The site on this bacterial transglycosylase posed a mixed chemical problem. Its helices carried closely spaced acidic and basic side chains beside exposed leucine and methionine, so a binder had to cover nonpolar surface while accommodating both kinds of charge.

Target sequence: MKVTCDGCNKAFDPTNKMLIEHRMQGDLIEVYFNCPICKKKHHVCWHNSETKNLQKLIHKAENAKDGEKVAEYRDKLKTAMDKLNNRT

Starting binder, a nanobody: EVQLQASGGGLVQPGGSLRLSCAASGIILNLSDMSWYRQAPGKQREVVATIRSFGSTNYQDSVEGRFTISRDMAKNTVYLQMNSLKPEDTAVYFCNAFDQAKRFEDYWGQGTQVTVSS

Backbone model:
């Protein structure tokens, strides 16, 4: 599935390997990617220590085969991400 | 809009094989964890297999070695190859996507019935 860059108006296939995390001040992490064609920076989302820890907890729950914990942590992660990224 | 369309269920004898397909639209498989869940009558829905956005896999113990989750990026489709089927595998099977990039939301497909009966 392709995404179109609004800088060069060209399409590309996004991957997880394109995502860059940059630690900012105040317990804030920016996730972004650079267009593979024109190199324009595209902001994806903000993370912080809480949301990163929730990602780790989901992974641990998956490895432990604990489906109830996976569902719980996914819901908590969504709520925390919505707050951090001003989504409602 | 995200849509997940599961198919490939049916009636099969013990020891048989089926391949389930989950055609996805509105999501990017490289940025999502994709899972198959199943729900047998009178039981809670349980995760069967997961393929993570980076490609690693995880299986429920009762299906490991018999089931294989895979994906085809060109078709934006996830598969569950089910071999050596047992009556205990009888359930409705559901496709699930969890966005790992931006929204961190679950999306669910409609179920497909798998029945293993002699």
């Amino acid at each position: 599935m392709k995404v179109t860059c609004d800088g060069c108006n060209k399409a590309f296939d996004p991957t997880n390997k394109m995502l860059i995390e940059h630690r900012m001040q105040g317990d804030l992490i920016e996730v972004y990617f650079n267009c593979p064609i024109c190199k324009k920076k595209h902001h994806v989302c903000w993370h912080n220590s809480e949301t990163k820890n929730l990602q780790k907890l989901i992974h641990k729950a998956e490895n432990a085969k604990d489906g109830e914990k996976v569902a719980e942590y996914r819901d908590k992660l969504k709520t925390a991400m919505d707050k951090l990224n001003n989504r409602t | 809009e995200v849509q997940l369309q599961a198919s490939g269920g049916g009636l099969v004898q013990p020891g048989g094989s089926l391949r389930l397909s989950c055609a996805a639209s509105g999501i990017i498989l490289n940025l999502s964890d994709m899972s198959w869940y199943r729900q047998a009558p009178g039981k809670q829905r349980e995760v069967v297999a997961t393929i993570r956005s980076f490609g690693s896999t995880n299986y429920q113990d009762s299906v490991e070695g018999r089931f294989t989750i895979s994906r085809d990026m060109a078709k934006n489709t996830v598969y569950l190859q089910m071999n050596s089927l047992k009556p205990e595998d009888t359930a409705v099977y559901f496709c699930n996507a969890f966005d790992q990039a931006k929204r961190f939301e679950d999306y669910w497909g409609q179920g497909t019935q798998v029945t293993v009966s002699s």

Residues are numbered sequentially along each chain, not by an antibody scheme. Every structure and effect described here came from computational prediction, and none was measured. Each mutant was built on the working design, the best one up to that point, and compared with it.

## Mutant 1, CDR3

Carrying Asp106Thr, the binder was essentially unchanged in predicted binding. The aspartate had formed a salt bridge with the target's Arg74, which threonine only grazed. That ion pair apparently contributed little on balance, and the starting design stayed.

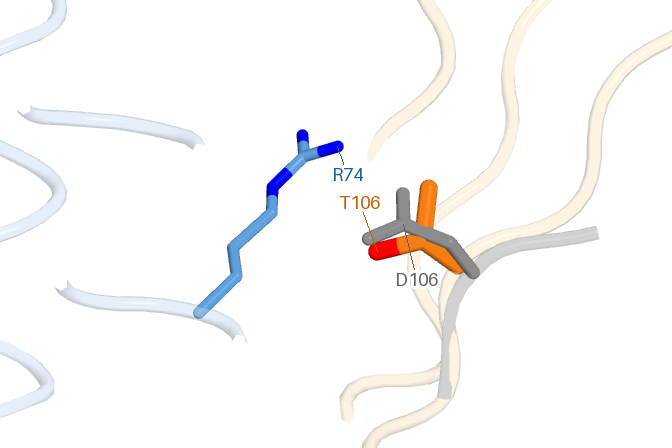
Asp106Thr beside Arg74, with the old side chain gray, the new one orange and the target's residues blue. Dashes in these pictures mark polar contacts in a single prediction; the description keeps to bonds found in a majority of the models.

## Mutant 2, CDR1

Ile28Phe was predicted to lower affinity sharply. Isoleucine had rested against the target's Met1 and Pro14, and with phenylalanine the binder could not be placed reliably. Both are hydrophobic, so shape probably mattered here.

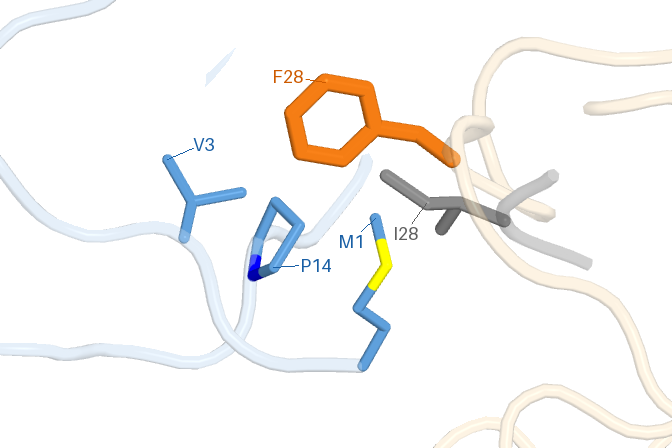
Ile28Phe with the target's Met1, Val3 and Pro14.

## Mutant 3, CDR3

With Asn96Glu, modelled binding became much worse. Asparagine had hydrogen-bonded to the target's Arg74. Glutamate might have offered a salt bridge, yet no dependable complex emerged, perhaps because the longer side chain did not fit.

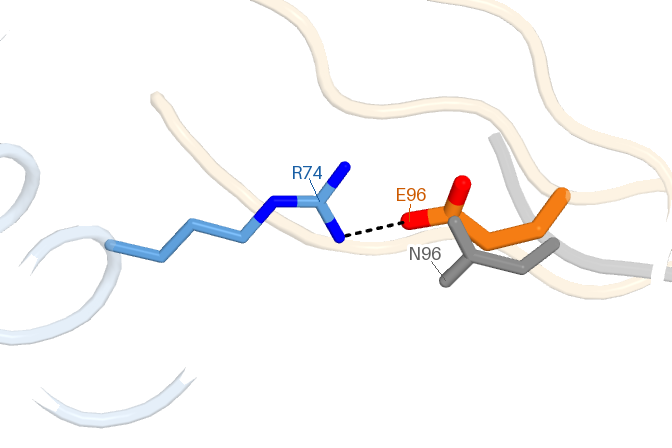
Asn96Glu with the target's Arg74.

## Mutant 4, CDR2 and CDR3

Ser53Thr, Phe54Asp and Glu105Arg together gave better predicted binding. The CDR2 substitutions largely gave up a hydrogen bond and packing with the target's Asn16, and the binder's Asn30 lost its backbone bond to that residue. Arg105 still lay along the target's Lys78, now like-charged, but formed its salt bridge with Asp82 instead. The binder's Gln100 also gained a hydrogen bond to the target's Gln55. No substitution could be credited alone, and all three entered the working design.

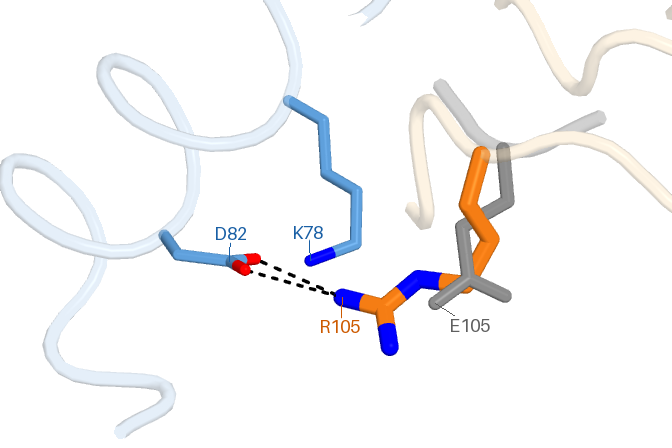
Glu105Arg with the target's Lys78 and Asp82.

## Mutant 5, CDR3

For Phe98Trp, the prediction was weaker binding. Both rings contacted the target's Arg74 and Leu77, but elsewhere the binder's Leu31, Arg52 and Gln100 lost contacts with Asn16, His59 and Gln55, respectively. Tryptophan may have fitted less well and nudged the interface, and phenylalanine stayed.

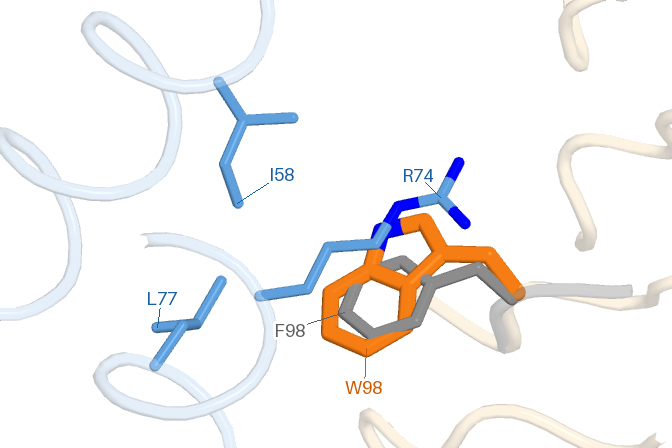
Phe98Trp with the target's Ile58, Arg74 and Leu77.

## Mutant 6, CDR2

Carrying Asn58Ile, the binder improved in predicted affinity. A hydrogen bond to the backbone of the target's Glu62 gave way to packing against Glu62 and Lys65, whose methylene groups plausibly suited a nonpolar neighbour. The binder's Arg52 now bonded to the backbone of the target's His59, and the Gln100 bond disappeared. Isoleucine joined the working design.

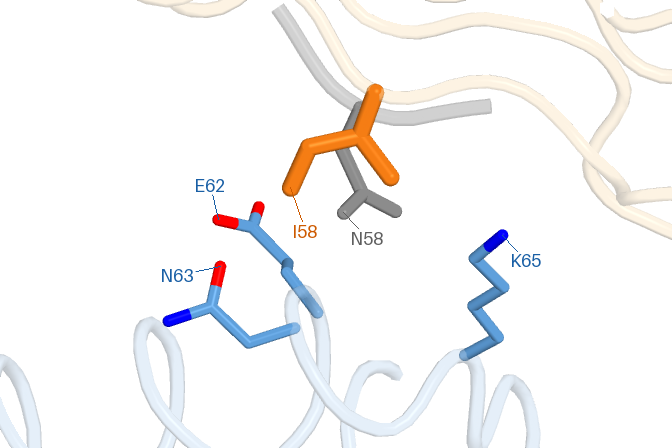
Asn58Ile with the target's Glu62, Asn63 and Lys65.

## Mutant 7, CDR2 and CDR3

The combination of Arg52Gly, Phe104Leu and Asp106Met was computed to be strongly affinity-lowering, and its placement was uncertain. Arg52 had engaged the target's His59, Glu62 and Asn63 through packing, a salt bridge and hydrogen bonds. Phe104 had covered His47, Leu77 and Met81, and Asp106 had paired with Arg74. The individual costs could not be separated.

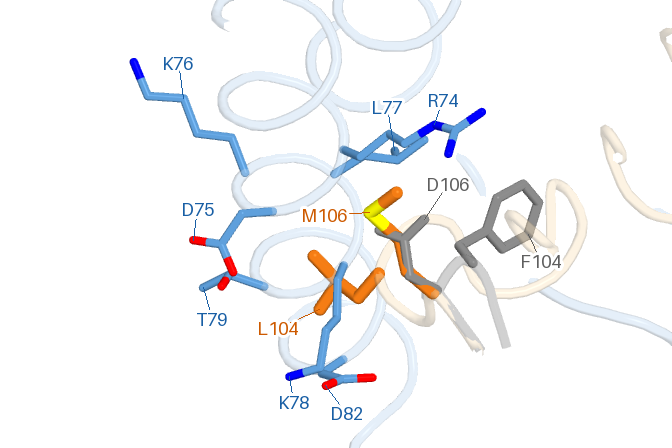
Phe104Leu and Asp106Met, laid onto the earlier design's pose, near the target's Arg74, Leu77 and Lys78.

## Mutant 8, CDR2 and CDR3

With Arg52Ser, Asn96Gln and Asp106Thr, predicted binding fell steeply, leaving no trustworthy complex. Asp106Thr alone had been tolerated earlier, so suspicion fell on the other two. Serine lacked the charge and reach to pair with the target's Glu62, and glutamine lengthened the amide facing Arg74.

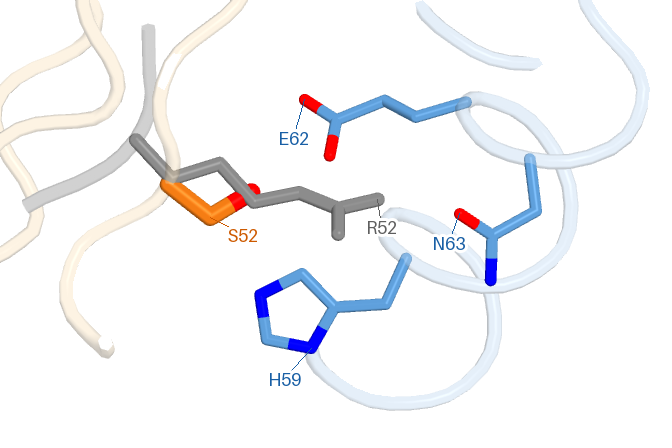
Arg52Ser with the target's His59, Glu62 and Asn63.

## Mutant 9, CDR1 and CDR2

Asn30Leu, Arg52Tyr and Ile58Asn together scored far below the working design in modelled binding, with no reliable placement. Asn30 had hydrogen-bonded to the backbone of the target's Pro14, which a leucine side chain cannot do. Tyrosine removed the charge facing Glu62, and Ile58Asn reversed an earlier gain. Any of these could have contributed.

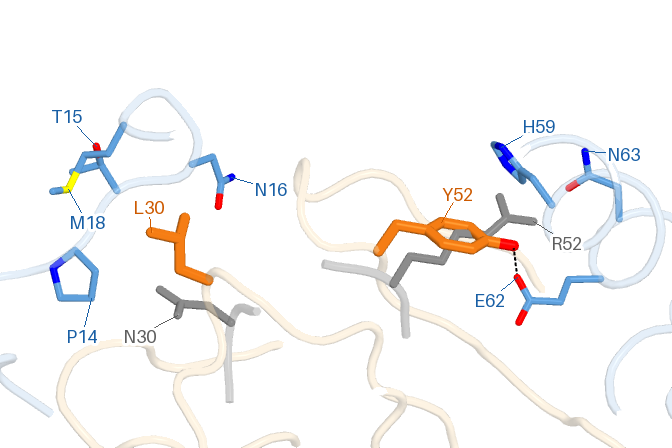
Arg52Tyr and Asn30Leu with the target's Pro14, Asn16, His59, Glu62 and Asn63.

## Mutant 10, CDR1 and CDR3

For Ile28Ser, Asn96Arg and Asp106Thr, the prediction was much weaker binding, and the complex was again poorly defined. Serine removed the nonpolar surface that had met the target's Val3 and Pro14, while arginine put a long, positive side chain opposite Arg74. Either seemed a likelier cause than the previously tolerated threonine.

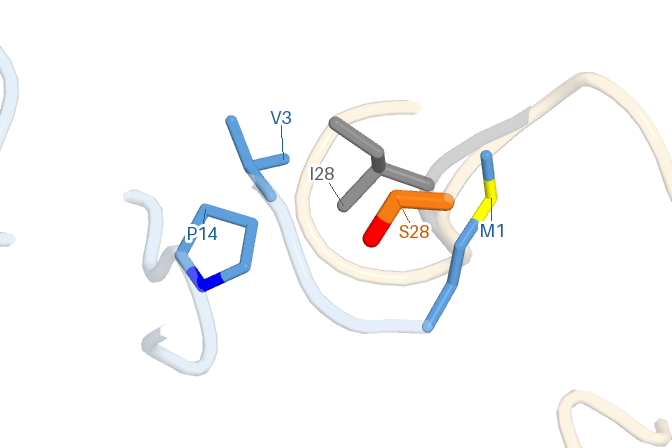
Ile28Ser, laid onto the earlier design's pose, with the target's Met1, Val3 and Pro14.

## Mutant 11, CDR3

Carrying Phe104Ser, the binder was severely impaired in predicted binding. Serine still touched the target's Leu77 and Met81 but no longer reached His47, and new contact between the binder's Lys102 and the target's Val44 did not compensate. The patch apparently needed the broad face of the ring.

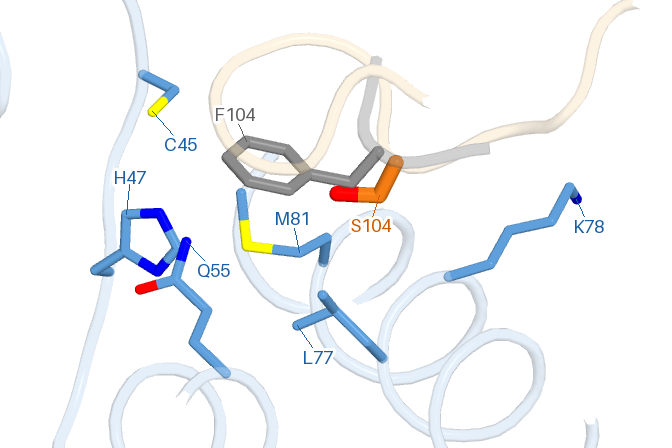
Phe104Ser with the target's His47, Leu77 and Met81.

## Mutant 12, CDR2

Tyr59His was predicted to roughly preserve affinity. This binder position hydrogen-bonded to the target's Lys65 through its backbone, which probably explains why the side chain could change. Arg52 gained contacts with the target's His59 and Glu62 without clear benefit, and tyrosine stayed.

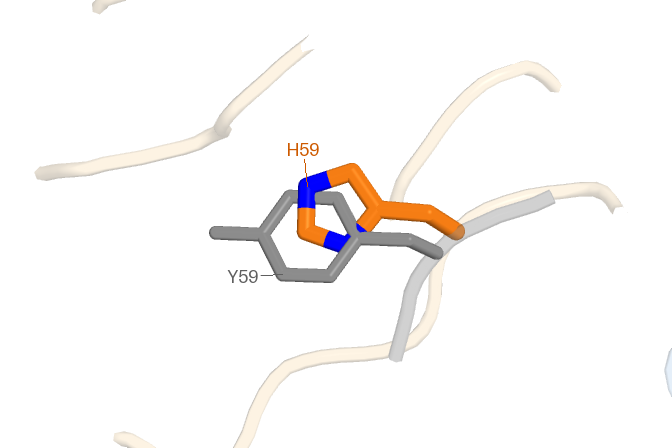
Tyr59His, with no target residue close enough to be drawn.

## Mutant 13, CDR3

With Ala101Phe, modelled binding improved. Alanine had only brushed the target's Val44 and Cys45, whereas the ring lay against Leu19 and Val44, probably burying nonpolar surface that had gone unused. The binder's Lys102 and Arg52 also gained packing against Val44 and Glu62, respectively. This became the working design.

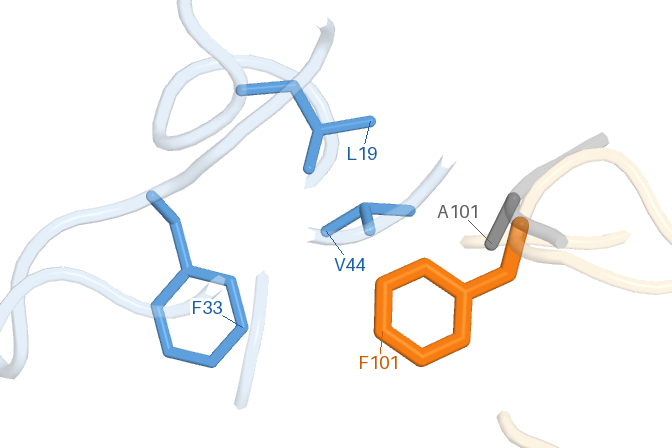
Ala101Phe with the target's Leu19, Phe33 and Val44.

## Mutant 14, CDR2 and CDR3

Ile58Lys, Phe98Gln and Lys102Tyr together gave far worse predicted binding. Lys58 kept the target's Glu62 but traded Lys65 for a hydrogen bond to Asn63, and Gln98 lost Leu77. Tyr102 left Val44 and a backbone bond with Arg87 to lie against Val3. The whole binder shifted, losing CDR1 contacts and making new ones with the target's Ala71, Arg74 and Asp75, which evidently did not make up the difference.

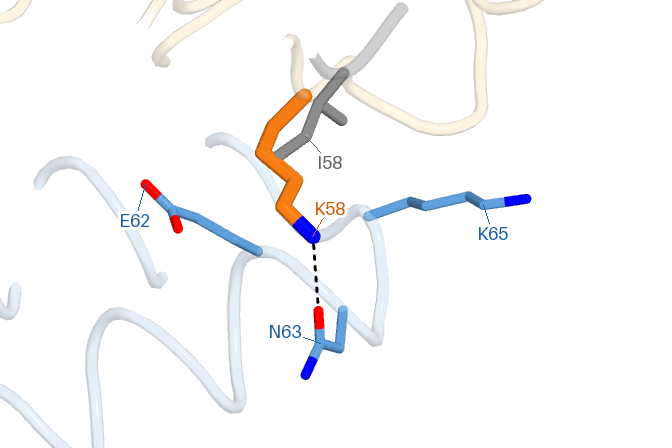
Ile58Lys with the target's Glu62, Asn63 and Lys65.

## Mutant 15, CDR2

For Thr50Met, the prediction was little change in binding. Methionine settled against the target's Glu62, which threonine had scarcely reached, but the binder's framework Glu64 lost a salt bridge with Lys65. The effects may have cancelled, and threonine stayed.

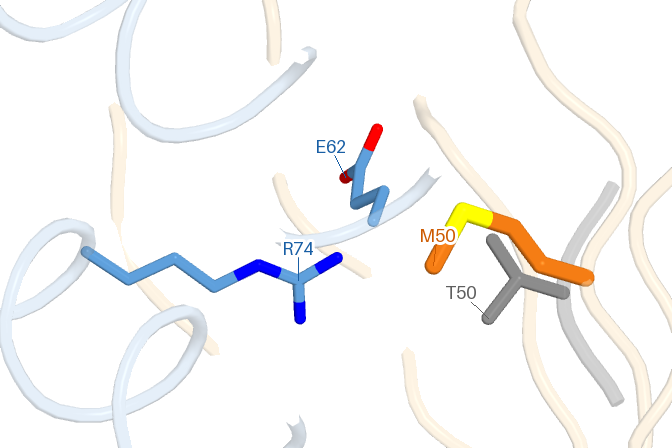
Thr50Met with the target's Glu62 and Arg74.

## Mutant 16, CDR3

Carrying Arg103Met, the binder was about level with the working design in predicted affinity. Arginine had only skirted the target's Asp82 and Arg87, and methionine rested against Arg87. The position seemed peripheral, and the substitution was not kept.

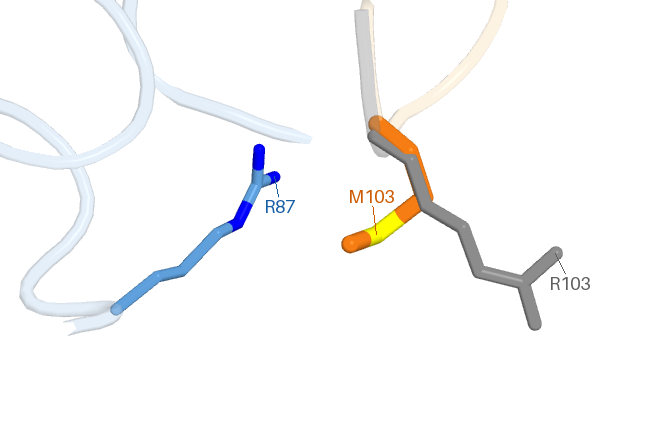
Arg103Met with the target's Arg87.

## Mutant 17, CDR3

Phe98Lys was computed to lower affinity drastically, and no credible complex was found. A flexible cation replaced the ring that had lain against the target's Arg74 and Leu77, probably sacrificing packing and adding repulsion.

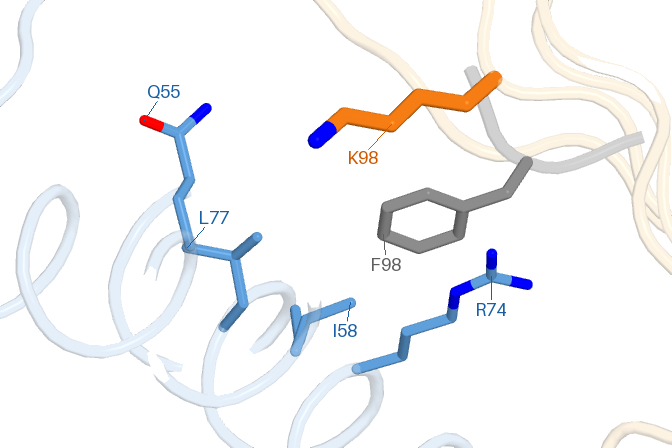
Phe98Lys with the target's Ile58, Arg74 and Leu77.

## Mutant 18, CDR1 and CDR3

With Asp33Thr, Phe104Leu and Arg105Gln, modelled binding worsened greatly. Thr33 removed a like charge near the target's Glu62, and Gln105 did the same near Lys78 and Arg87 but forfeited the Asp82 salt bridge. Leu104 held only Met81, losing His47 and Leu77, and the binder's Lys102 slipped off Val44. The lost ring was a plausible cause, given Phe104Ser, though it was not isolated here.

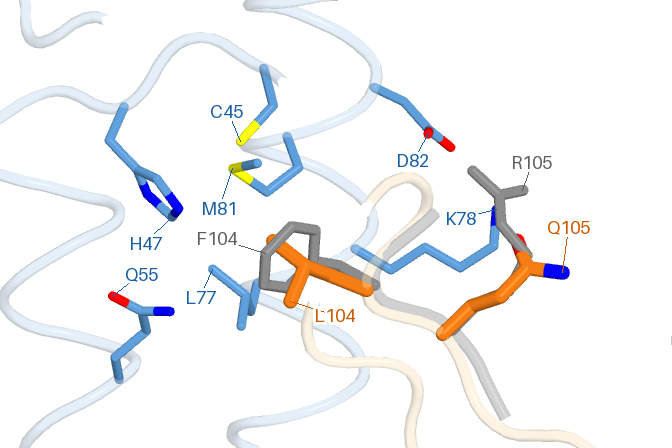
Phe104Leu and Arg105Gln with the target's His47, Leu77, Lys78, Met81 and Asp82.

## Mutant 19, CDR1

Gly26Tyr left predicted binding about the same. Like glycine, tyrosine made only glancing contact with the target's Met1, so the ring apparently found little to cover. The binder's Gln100 regained its bond to Gln55 without evident benefit, and glycine stayed.

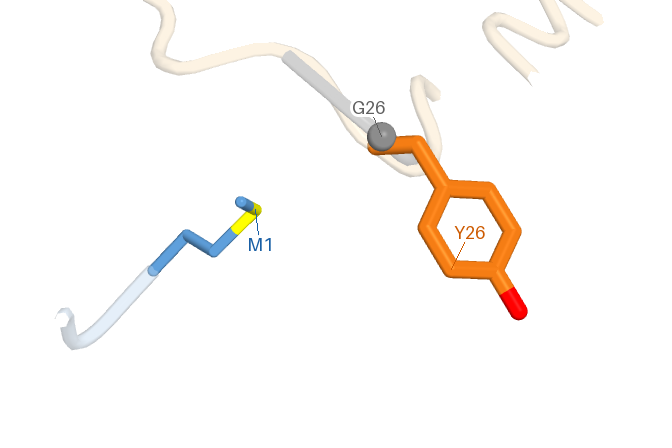
Gly26Tyr with the target's Met1.

## The final design

The best design was mutant 13, carrying Ser53Thr, Phe54Asp, Asn58Ile, Ala101Phe and Glu105Arg. It was predicted to bind far better than the start, with a confidently modelled interface.

Final sequence: EVQLQASGGGLVQPGGSLRLSCAASGIILNLSDMSWYRQAPGKQREVVATIRTDGSTIYQDSVEGRFTISRDMAKNTVYLQMNSLKPEDTAVYFCNAFDQFKRFRDYWGQGTQVTVSS

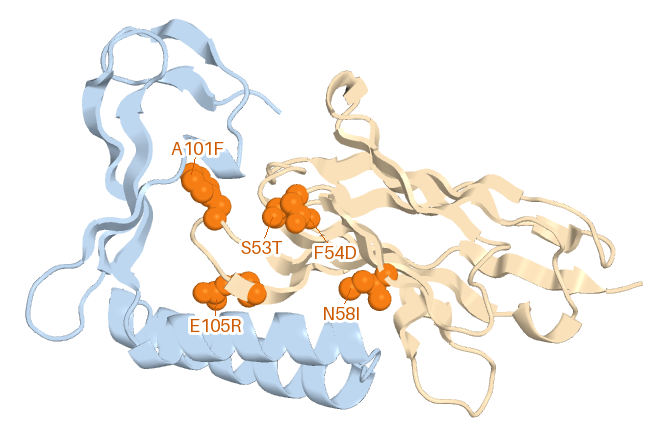
The whole final complex, with the target pale blue, the binder pale orange and the side chains that differ from the start as orange spheres.

## What the target wanted

Above all, the predictions favored well-fitted nonpolar side chains: Phe98 against the target's Arg74 and Leu77, Phe104 over His47, Leu77 and Met81, and Phe101 on Leu19 and Val44. Isoleucine suited binder position 28, near the target's Pro14, and position 58, along Glu62 and Lys65.

Among polar residues, they favored keeping the short amide of Asn96 opposite the target's Arg74. Arg52 facing Glu62 and Arg105 facing Asp82 also looked worth keeping, although both were only ever changed in combination. Binder positions 26, 50, 59, 103 and 106 each tolerated a substitution without gain.

The changes to avoid, by these predictions, were shrinking Phe104, enlarging or charging Phe98, placing a ring at 28 and lengthening Asn96, even when the new charge looked complementary.